# Fitting a nanobody to a methyltransferase domain

How does a binder grip a surface where greasy side chains, charges and bare backbone lie side by side? Each needs a different partner to repay the loss of its water. That was the problem posed by our target, a methylated-DNA-[protein]-cysteine S-methyltransferase DNA binding domain-containing protein from the bacterial candidate phyla.

The target sequence: MPKLKDQVITIVSWIPRGTVVSYGQVALIAGMPRAARQVGWLLGHMAESVNVPWWRVINNSGRISIKNSDFTLLDQKVRLENEGIKVSNDCTLNIEKYRFRPNKSFYKRFQLPTTYITYLITRYQL

The starting nanobody: QVQLQESGGGLVQAGGSLRLSCAASGRTLDYLLVGWYRQAPGKEREFVATIISEGGYLRADSVKGRFTISRDNAKNTVYLQMNSLKPEDTAVYYCAANEYSRPGLSLSDERAYDYWGQGTQVTVSS

A model of the two together, with the target as the first chain:
């Protein structure tokens, strides 16, 4: 769906340098909490005309996992390390150390309903 | 209210380069989606590129590899660097902006943008 694709592009574009999020976290921010697999597919199949910091989105276990024809796990690791994120040789990292936890101003960019923003902050500490 | 002022257009030989600028006022770039559209004589306005954040952008396939969109938050200005220009790039170039993405519209859909500049002419001679 074009709606989820554009939401993923927008959300991922605003993940700060030196932080990471999980695919499920992106799905939650997009208002589609069960769409984590779709987020992963979209990030792995984005057109070359789209440039987003895709390397900042990882598995919730801390495993880097992006796969497509243009990039490898080493490419993702190098990009994360250039931002000061320690990635182990087995392609894992401490996700909770580097997890982006947005404030209210971040959510205002997406014009989400206030009740949903409150829900994300209070329930998921996001 | 957001105001946009384009500059940097002009006449250039095929193969040359130009850099367009879009200075925004009334809102910082942290809260704006900013894009470039162009309209050649007798044609419909077409999408060129949009920047969401310093690291997040998308471009039309027709300008991939030749045009780069970027921004300078300190100057509140978005740039379109146009290289390897062709006569087909001749058009009036418009800067367009919106405060956050609109639900249900594609980022490349001109209806997603509420604020428009006056346009700057780019002419590429053969």
């Amino acid at each position: 769906m074009p709606k989820l694709k554009d939401q993923v592009i927008t959300i991922v574009s605003w993940i700060p340098r030196g932080t990471v999020v999980s695919y499920g976290q992106v799905a939650l921010i997009a208002g589609m909490p069960r769409a984590a697999r779709q987020v992963g597919w979209l990030l792995g199949h984005m057109a070359e005309s789209v440039n987003v910091p895709w390397w900042r989105v990882i598995n919730n276990s801390g495993r880097i996992s992006i796969k497509n024809s243009d990039f490898t796990l080493l490419d993702q690791k190098v990009r994360l390390e250039n931002e000061g994120i320690k990635v182990s040789n087995d392609c894992t990292l401490n996700i909770e150390k580097y997890r982006f936890r947005p404030n209210k101003s971040f959510y205002k960019r997406f014009q989400l309903p206030t009740t949903y923003i409150t829900y994300l902050i209070t329930r998921y500490q996001l | 209210q957001v105001q946009l002022q384009e500059s940097g257009g002009g006449l250039v030989q095929a193969g040359g380069s130009l850099r367009l600028s879009c200075a925004a006022s009334g809102r910082t770039l942290d809260y704006l989606l900013v894009g470039w559209y162009r309209q050649a004589p007798g044609k419909e306005r077409e999408f060129v590129a949009t920047i969401i954040s310093e690291g997040g952008y998308l471009r039309a396939d027709s300008v991939k590899g030749r045009f780069t969109i970027s921004r300078d938050n300190a100057k509140n200005t978005v740039y379109l660097q146009m290289n390897s220009l062709k006569p087909e790039d001749t058009a009036v170039y418009y800067c367009a902006a919106n405060e956050y993405s609109r639900p249900g519209l594609s980022l490349s859909d001109e209806r997603a943008y509420d604020y428009w500049g006056q346009g700057t002419q780019v002419t590429v001679s053969s």

Every structure and binding verdict here was computed, not measured. A script chose the mutations, applying them to the best design so far, the parent sequence. Numbering runs sequentially along each chain, without any antibody scheme.

## 1. S101Y and L107F

We began in CDR3, where S101 grazed the target and L107 lay against target D6 and I9. Versus the parent sequence, this variant was predicted to bind about equally well, and it was set aside. Y101 reached target D6, Q7, T10 and F110, while F107 lost I9, so gains and losses may have cancelled.

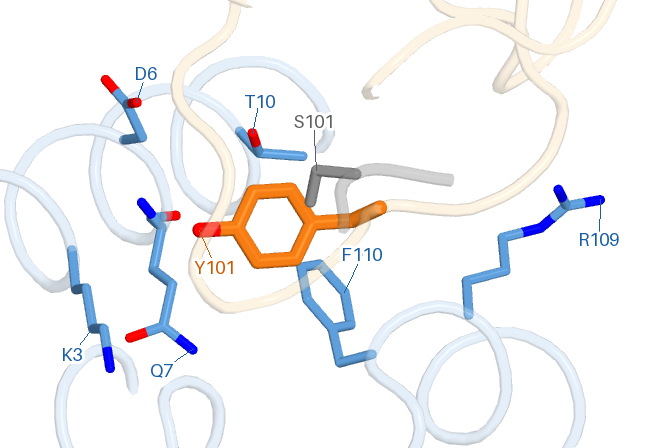
S101Y, with the old side chain gray, the new one orange, and target residues including D6, T10 and F110 blue. Here and below, any dashes link polar atoms that lie close in one sampled model; only those that persist from model to model count as bonds in the text.

## 2. R59Y and Y100L

In CDR2, R59 paired backbones with target S49; in CDR3, Y100 rested on target K108, R109 and Q111. Modelled with the target, this candidate seemed a far weaker binder. It had no reliable placement, so contacts could not identify the culprit.

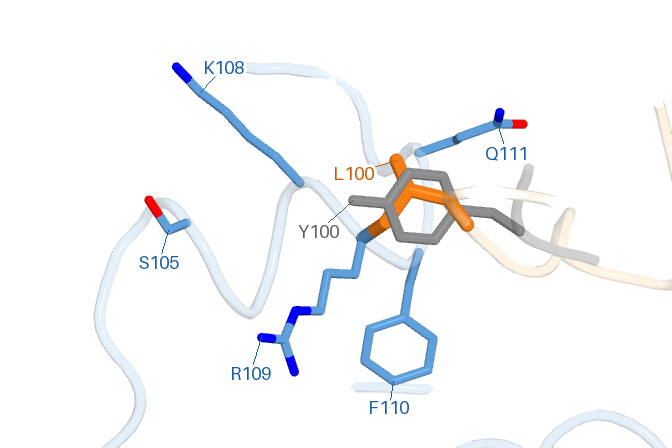
Y100L beside target K108, R109 and Q111.

## 3. G55P, G56T and R59Y

Both CDR2 glycines brushed target N51 and V52, just ahead of R59's backbone bond to target S49. These mutations appeared to impair predicted binding severely. No convincing complex emerged. Proline and threonine allow fewer backbone shapes than glycine and may have distorted the loop, although R59Y was also a suspect.

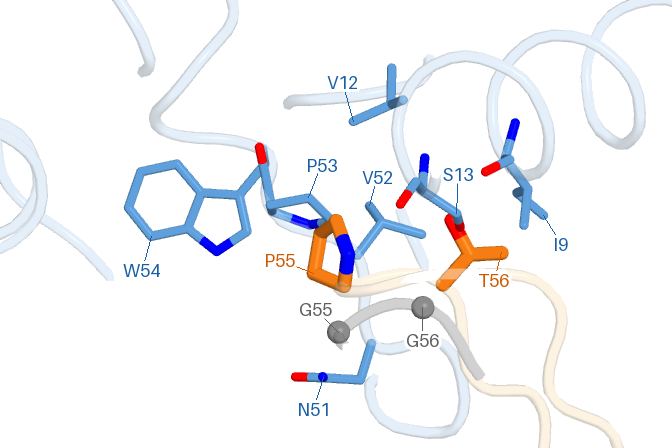
G55P and G56T, overlaid on the parent's pose, near target N51, V52 and P53.

## 4. G55L and L58W

Still in CDR2, G55 skimmed target N51 through P53, and L58 leaned on target V50. Against the parent sequence, this variant was computed to be much the weaker binder. Its position was uncertain, but added bulk might have held CDR2 away from the target loop.

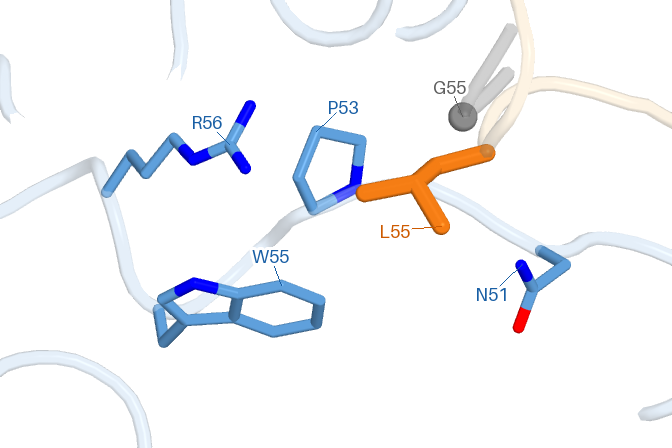
G55L near target N51, P53 and R56.

## 5. I52F, Y100D and L107I

CDR2's I52 nestled against the target helix at I9, T10, S13 and W14. In CDR3, Y100 met target K108, R109 and Q111, and L107 met D6 and I9. The modelled variant seemed to bind far more weakly. With three packing residues changed and no dependable structure, the cause remained open.

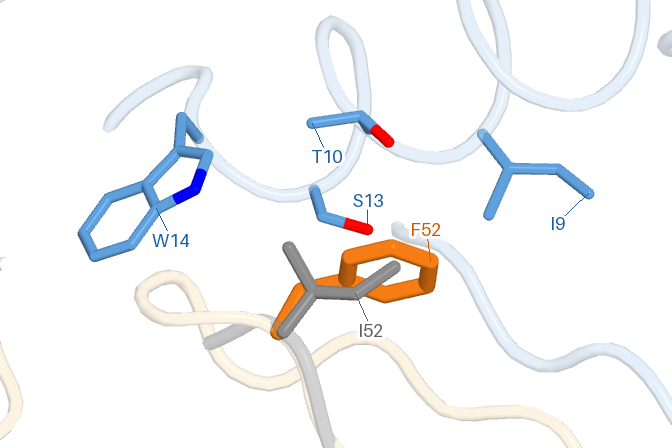
I52F, overlaid on the parent's pose, beside target I9, T10, S13 and W14.

## 6. I52L and S101D

I52 sat on that same helix, while S101 lightly touched target T10, R109 and Q111. The pair appeared to impair predicted binding. The nanobody docked differently, with L52 on target V52 and P53 and D101 only grazing W14 and R109. Either leucine's different branching or the new charge could have disfavored the original arrangement.

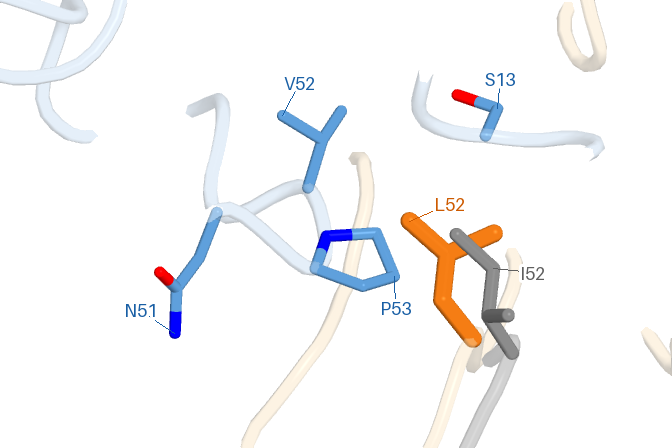
I52L near target S13, V52 and P53, with the parent overlaid on the new pose.

## 7. G55W and L58W

Tryptophans replaced G55, at the edge of target N51 through P53, and L58, which covered target V50. Versus the parent sequence, this candidate was expected to bind far less well. No trustworthy complex formed. Crowding was again plausible, but L58W had accompanied both large substitutions at 55, leaving their effects entangled.

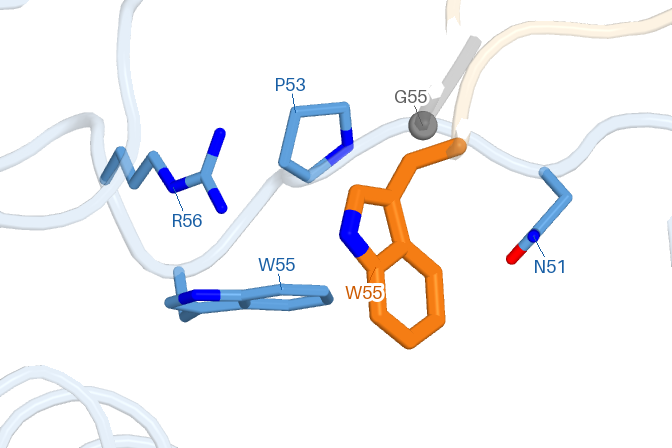
G55W near target N51, P53 and R56.

## 8. I52T and S101Y

I52 packed against the target helix around W14, whereas S101 made only glancing contact. In the model, this variant was seemingly a much weaker binder, and it found no settled position. Because candidate 1 had tolerated S101Y, suspicion fell on the smaller, more polar threonine.

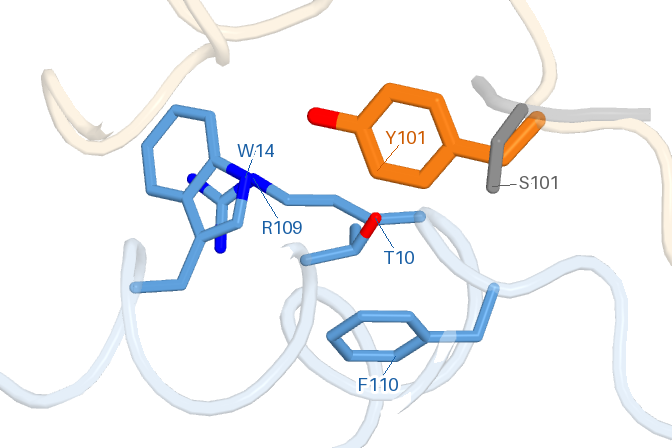
S101Y, overlaid on the parent's pose, near target T10, W14 and F110.

## 9. G55D, S101Y and L107F

G55 and S101 scarcely reached the target, and L107 lay on its D6 and I9. These mutations appeared to improve predicted binding greatly, and the candidate became the parent sequence.

D55 formed salt bridges with target R17 and R56, packed against P53, and hydrogen-bonded through its backbone to N51. Y101 covered target D6, Q7, T10 and F110, and F107 met D6 and I9. Only G55D distinguished this sequence from candidate 1, so aspartate made the difference here, probably by placing a negative charge within reach of two arginines.

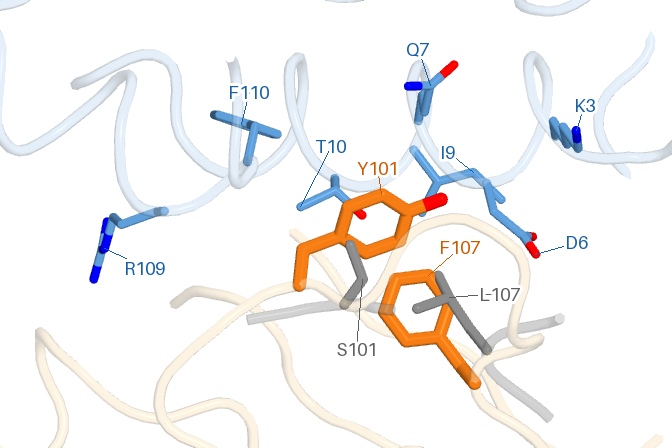
S101Y and L107F beside target D6, I9, T10 and F110.

## 10. F107R

The newly installed F107 rested on target D6 and I9. Versus the parent sequence, F107R was predicted to be far the weaker binder. Arginine merely grazed target T10, making no salt bridge with D6, and binder Y101 lost its packing on that aspartate. Despite the nearby acid, this spot apparently preferred a nonpolar surface.

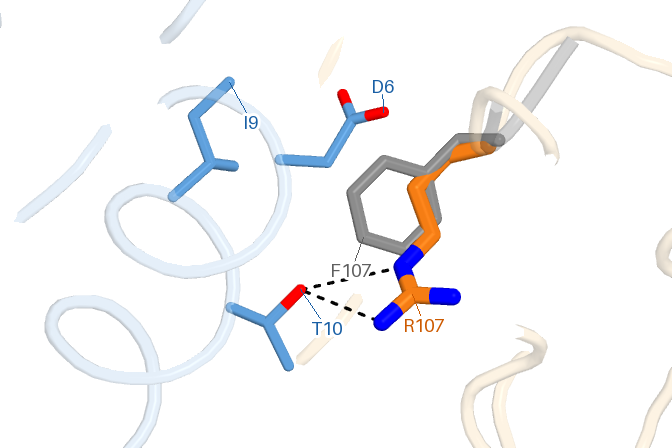
F107R near target D6, I9 and T10.

## 11. S53M, Y101F and L105S

CDR2's S53 hydrogen-bonded to the backbone of target S13. In CDR3, Y101 spanned target D6, Q7, T10 and F110, while L105 brushed D6. Modelled in complex, the variant seemed far weaker as a binder. Its placement was unresolved; methionine could not have supplied serine's hydroxyl bond, but any of the mutations might have contributed.

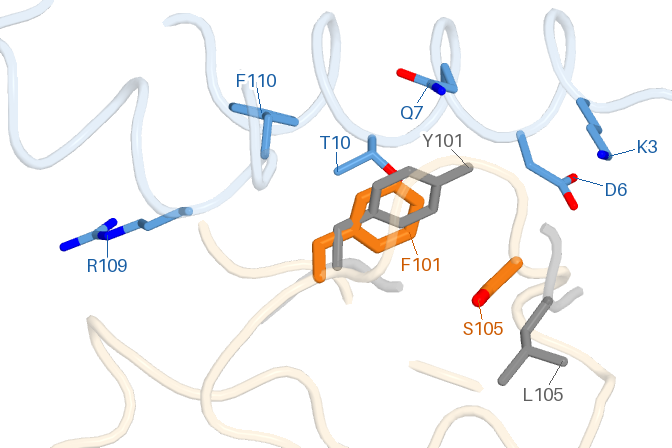
Y101F and L105S near target D6, Q7, T10 and F110.

## 12. Y101L

Besides that packing, Y101 made backbone hydrogen bonds to target R109 and Q111. Y101L appeared to improve predicted binding and was carried forward. Leucine retained only the packing on target D6, while binder F107 gained a backbone bond to the same residue. CDR3 may have settled more comfortably, though the contacts did not really explain the gain.

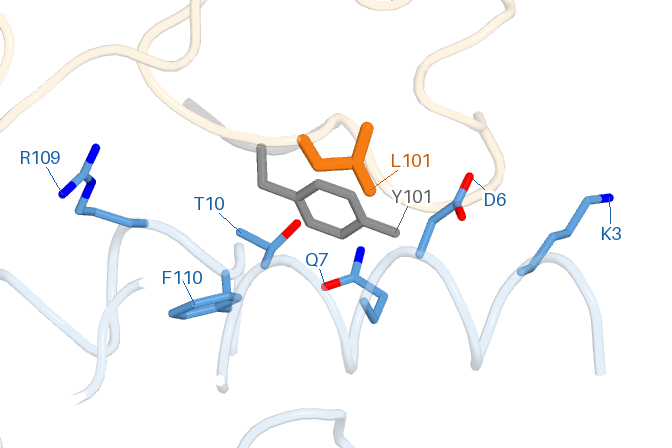
Y101L beside target D6, Q7, T10 and F110.

## 13. I52T

I52 now lay on target T10, S13 and W14, with its backbone bonded to W14. Compared with the parent sequence, I52T was expected to bind much more weakly. No credible complex remained, and this time the mutation stood alone. Threonine keeps isoleucine's branching but is shorter and carries a hydroxyl, suggesting that the helix needed that hydrocarbon cover.

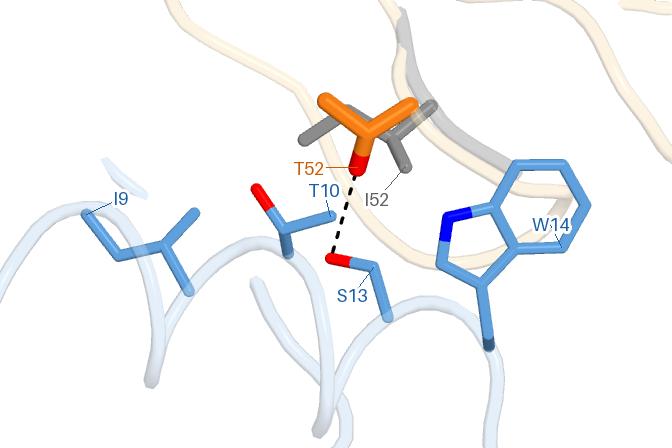
I52T beside target T10, S13 and W14.

## 14. Y31V and L33Y

Over in CDR1, Y31's backbone bonded to target R109, and L33 just reached target W14. The modelled variant was seemingly a weaker binder. V31 only brushed R109, and Y33 held no lasting contact. Binder I52 and Y100 also lost their packing on target T10 and R109 respectively, so the disturbance apparently spread beyond CDR1.

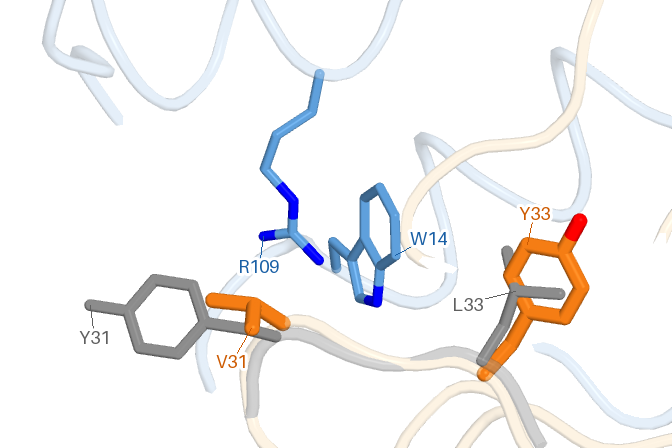
Y31V and L33Y near target W14 and R109.

## 15. Y100T and L101Y

Back in CDR3, Y100 leaned on target R109 and Q111, and L101 on target D6. Together the mutations appeared to improve predicted binding, giving a new parent sequence.

T100 hardly touched the target, while Y101 hydrogen-bonded to target T10 and Q111 and packed against T10, W14 and F110. Binder Y31 gained packing on target W14 and F106. Against this, binder Y31, E99 and F107 lost backbone bonds, and binder R27 approached the like charge of target R109. The sequence differed from candidate 9 only by Y100T, so a smaller residue at 100 probably let both tyrosines reach W14.

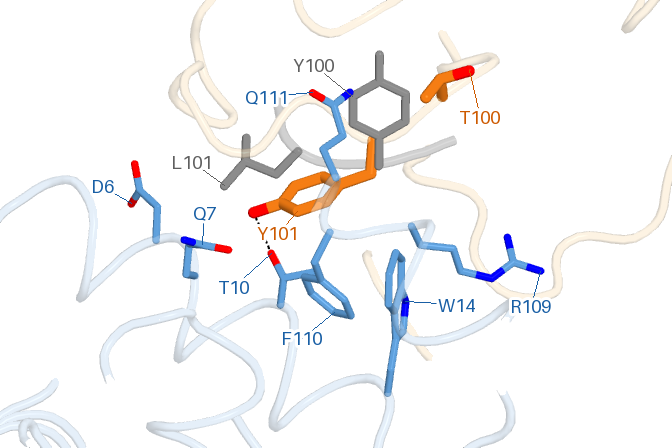
Y100T and L101Y near target T10, W14, F110 and Q111.

## 16. I52T, E54Y and Y101L

I52 and Y101 both touched target T10 and W14, while CDR2's E54 formed a salt bridge with target R17. Versus the parent sequence, this candidate was computed to bind far more weakly. It could not be placed with confidence. I52T had been damaging alone and may have sufficed, although removing E54's charge could have added to the loss.

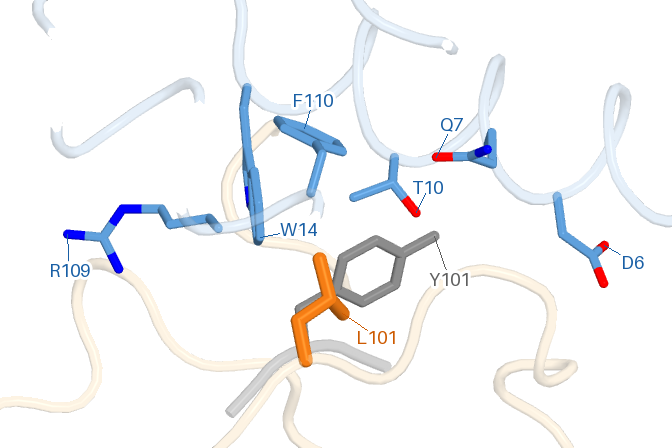
Y101L, overlaid on the parent's pose, near target T10, W14 and F110.

## 17. Y31V

CDR1's Y31 now lay across target W14, F106 and R109. Modelled with the target, Y31V seemed a far weaker binder. Valine made no persistent contact, and binder R27 moved away from target R109. Any relief of that repulsion apparently counted for less than losing a ring that could reach the aromatic patch.

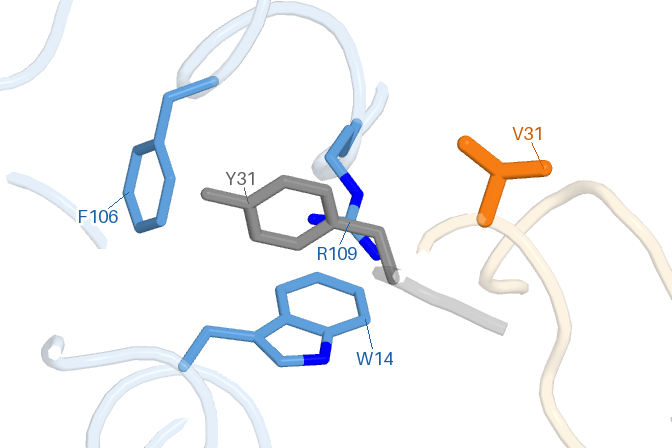
Y31V beside target W14, F106 and R109.

## What the target asked of a binder

Candidate 15 was the best overall. Carrying G55D, Y100T, S101Y and L107F, it had a confidently modelled interface and was predicted to bind far better than the start.

Its sequence: QVQLQESGGGLVQAGGSLRLSCAASGRTLDYLLVGWYRQAPGKEREFVATIISEDGYLRADSVKGRFTISRDNAKNTVYLQMNSLKPEDTAVYYCAANETYRPGLSFSDERAYDYWGQGTQVTVSS

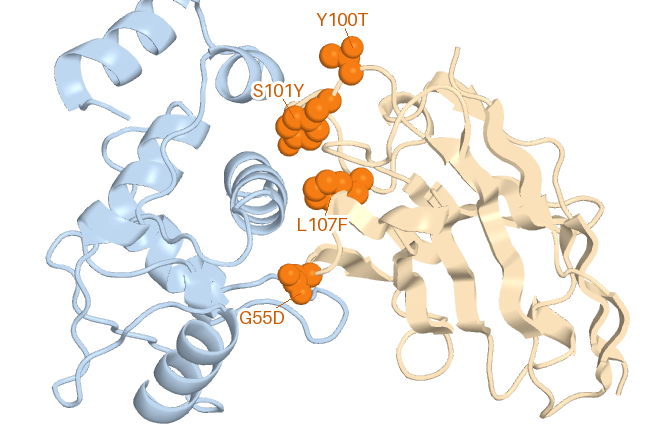
The final complex, with the target pale blue, the binder pale orange, and side chains that differ from the start as orange spheres.

The predictions favored nonpolar cover for the target's helices: isoleucine at binder position 52, tyrosines at 31 and 101 around target W14, and a hydrophobe such as phenylalanine at 107. Positions 100 and 101 were best chosen together, since leucine outranked tyrosine at 101 beside Y100, yet T100 with Y101 ranked higher still.

In CDR2, they favored aspartate at 55 facing target R17 and R56. The best model also had E54 paired with target R17, S53 bonded to target S13, L58 on target V50, and the backbones of Y57 and R59 joined to the target loop.

They disfavored threonine at 52, valine at 31 and arginine at 107. Bulky replacements at 55 and 58 and tyrosine at 59 also looked risky, though those were only tried alongside other mutations.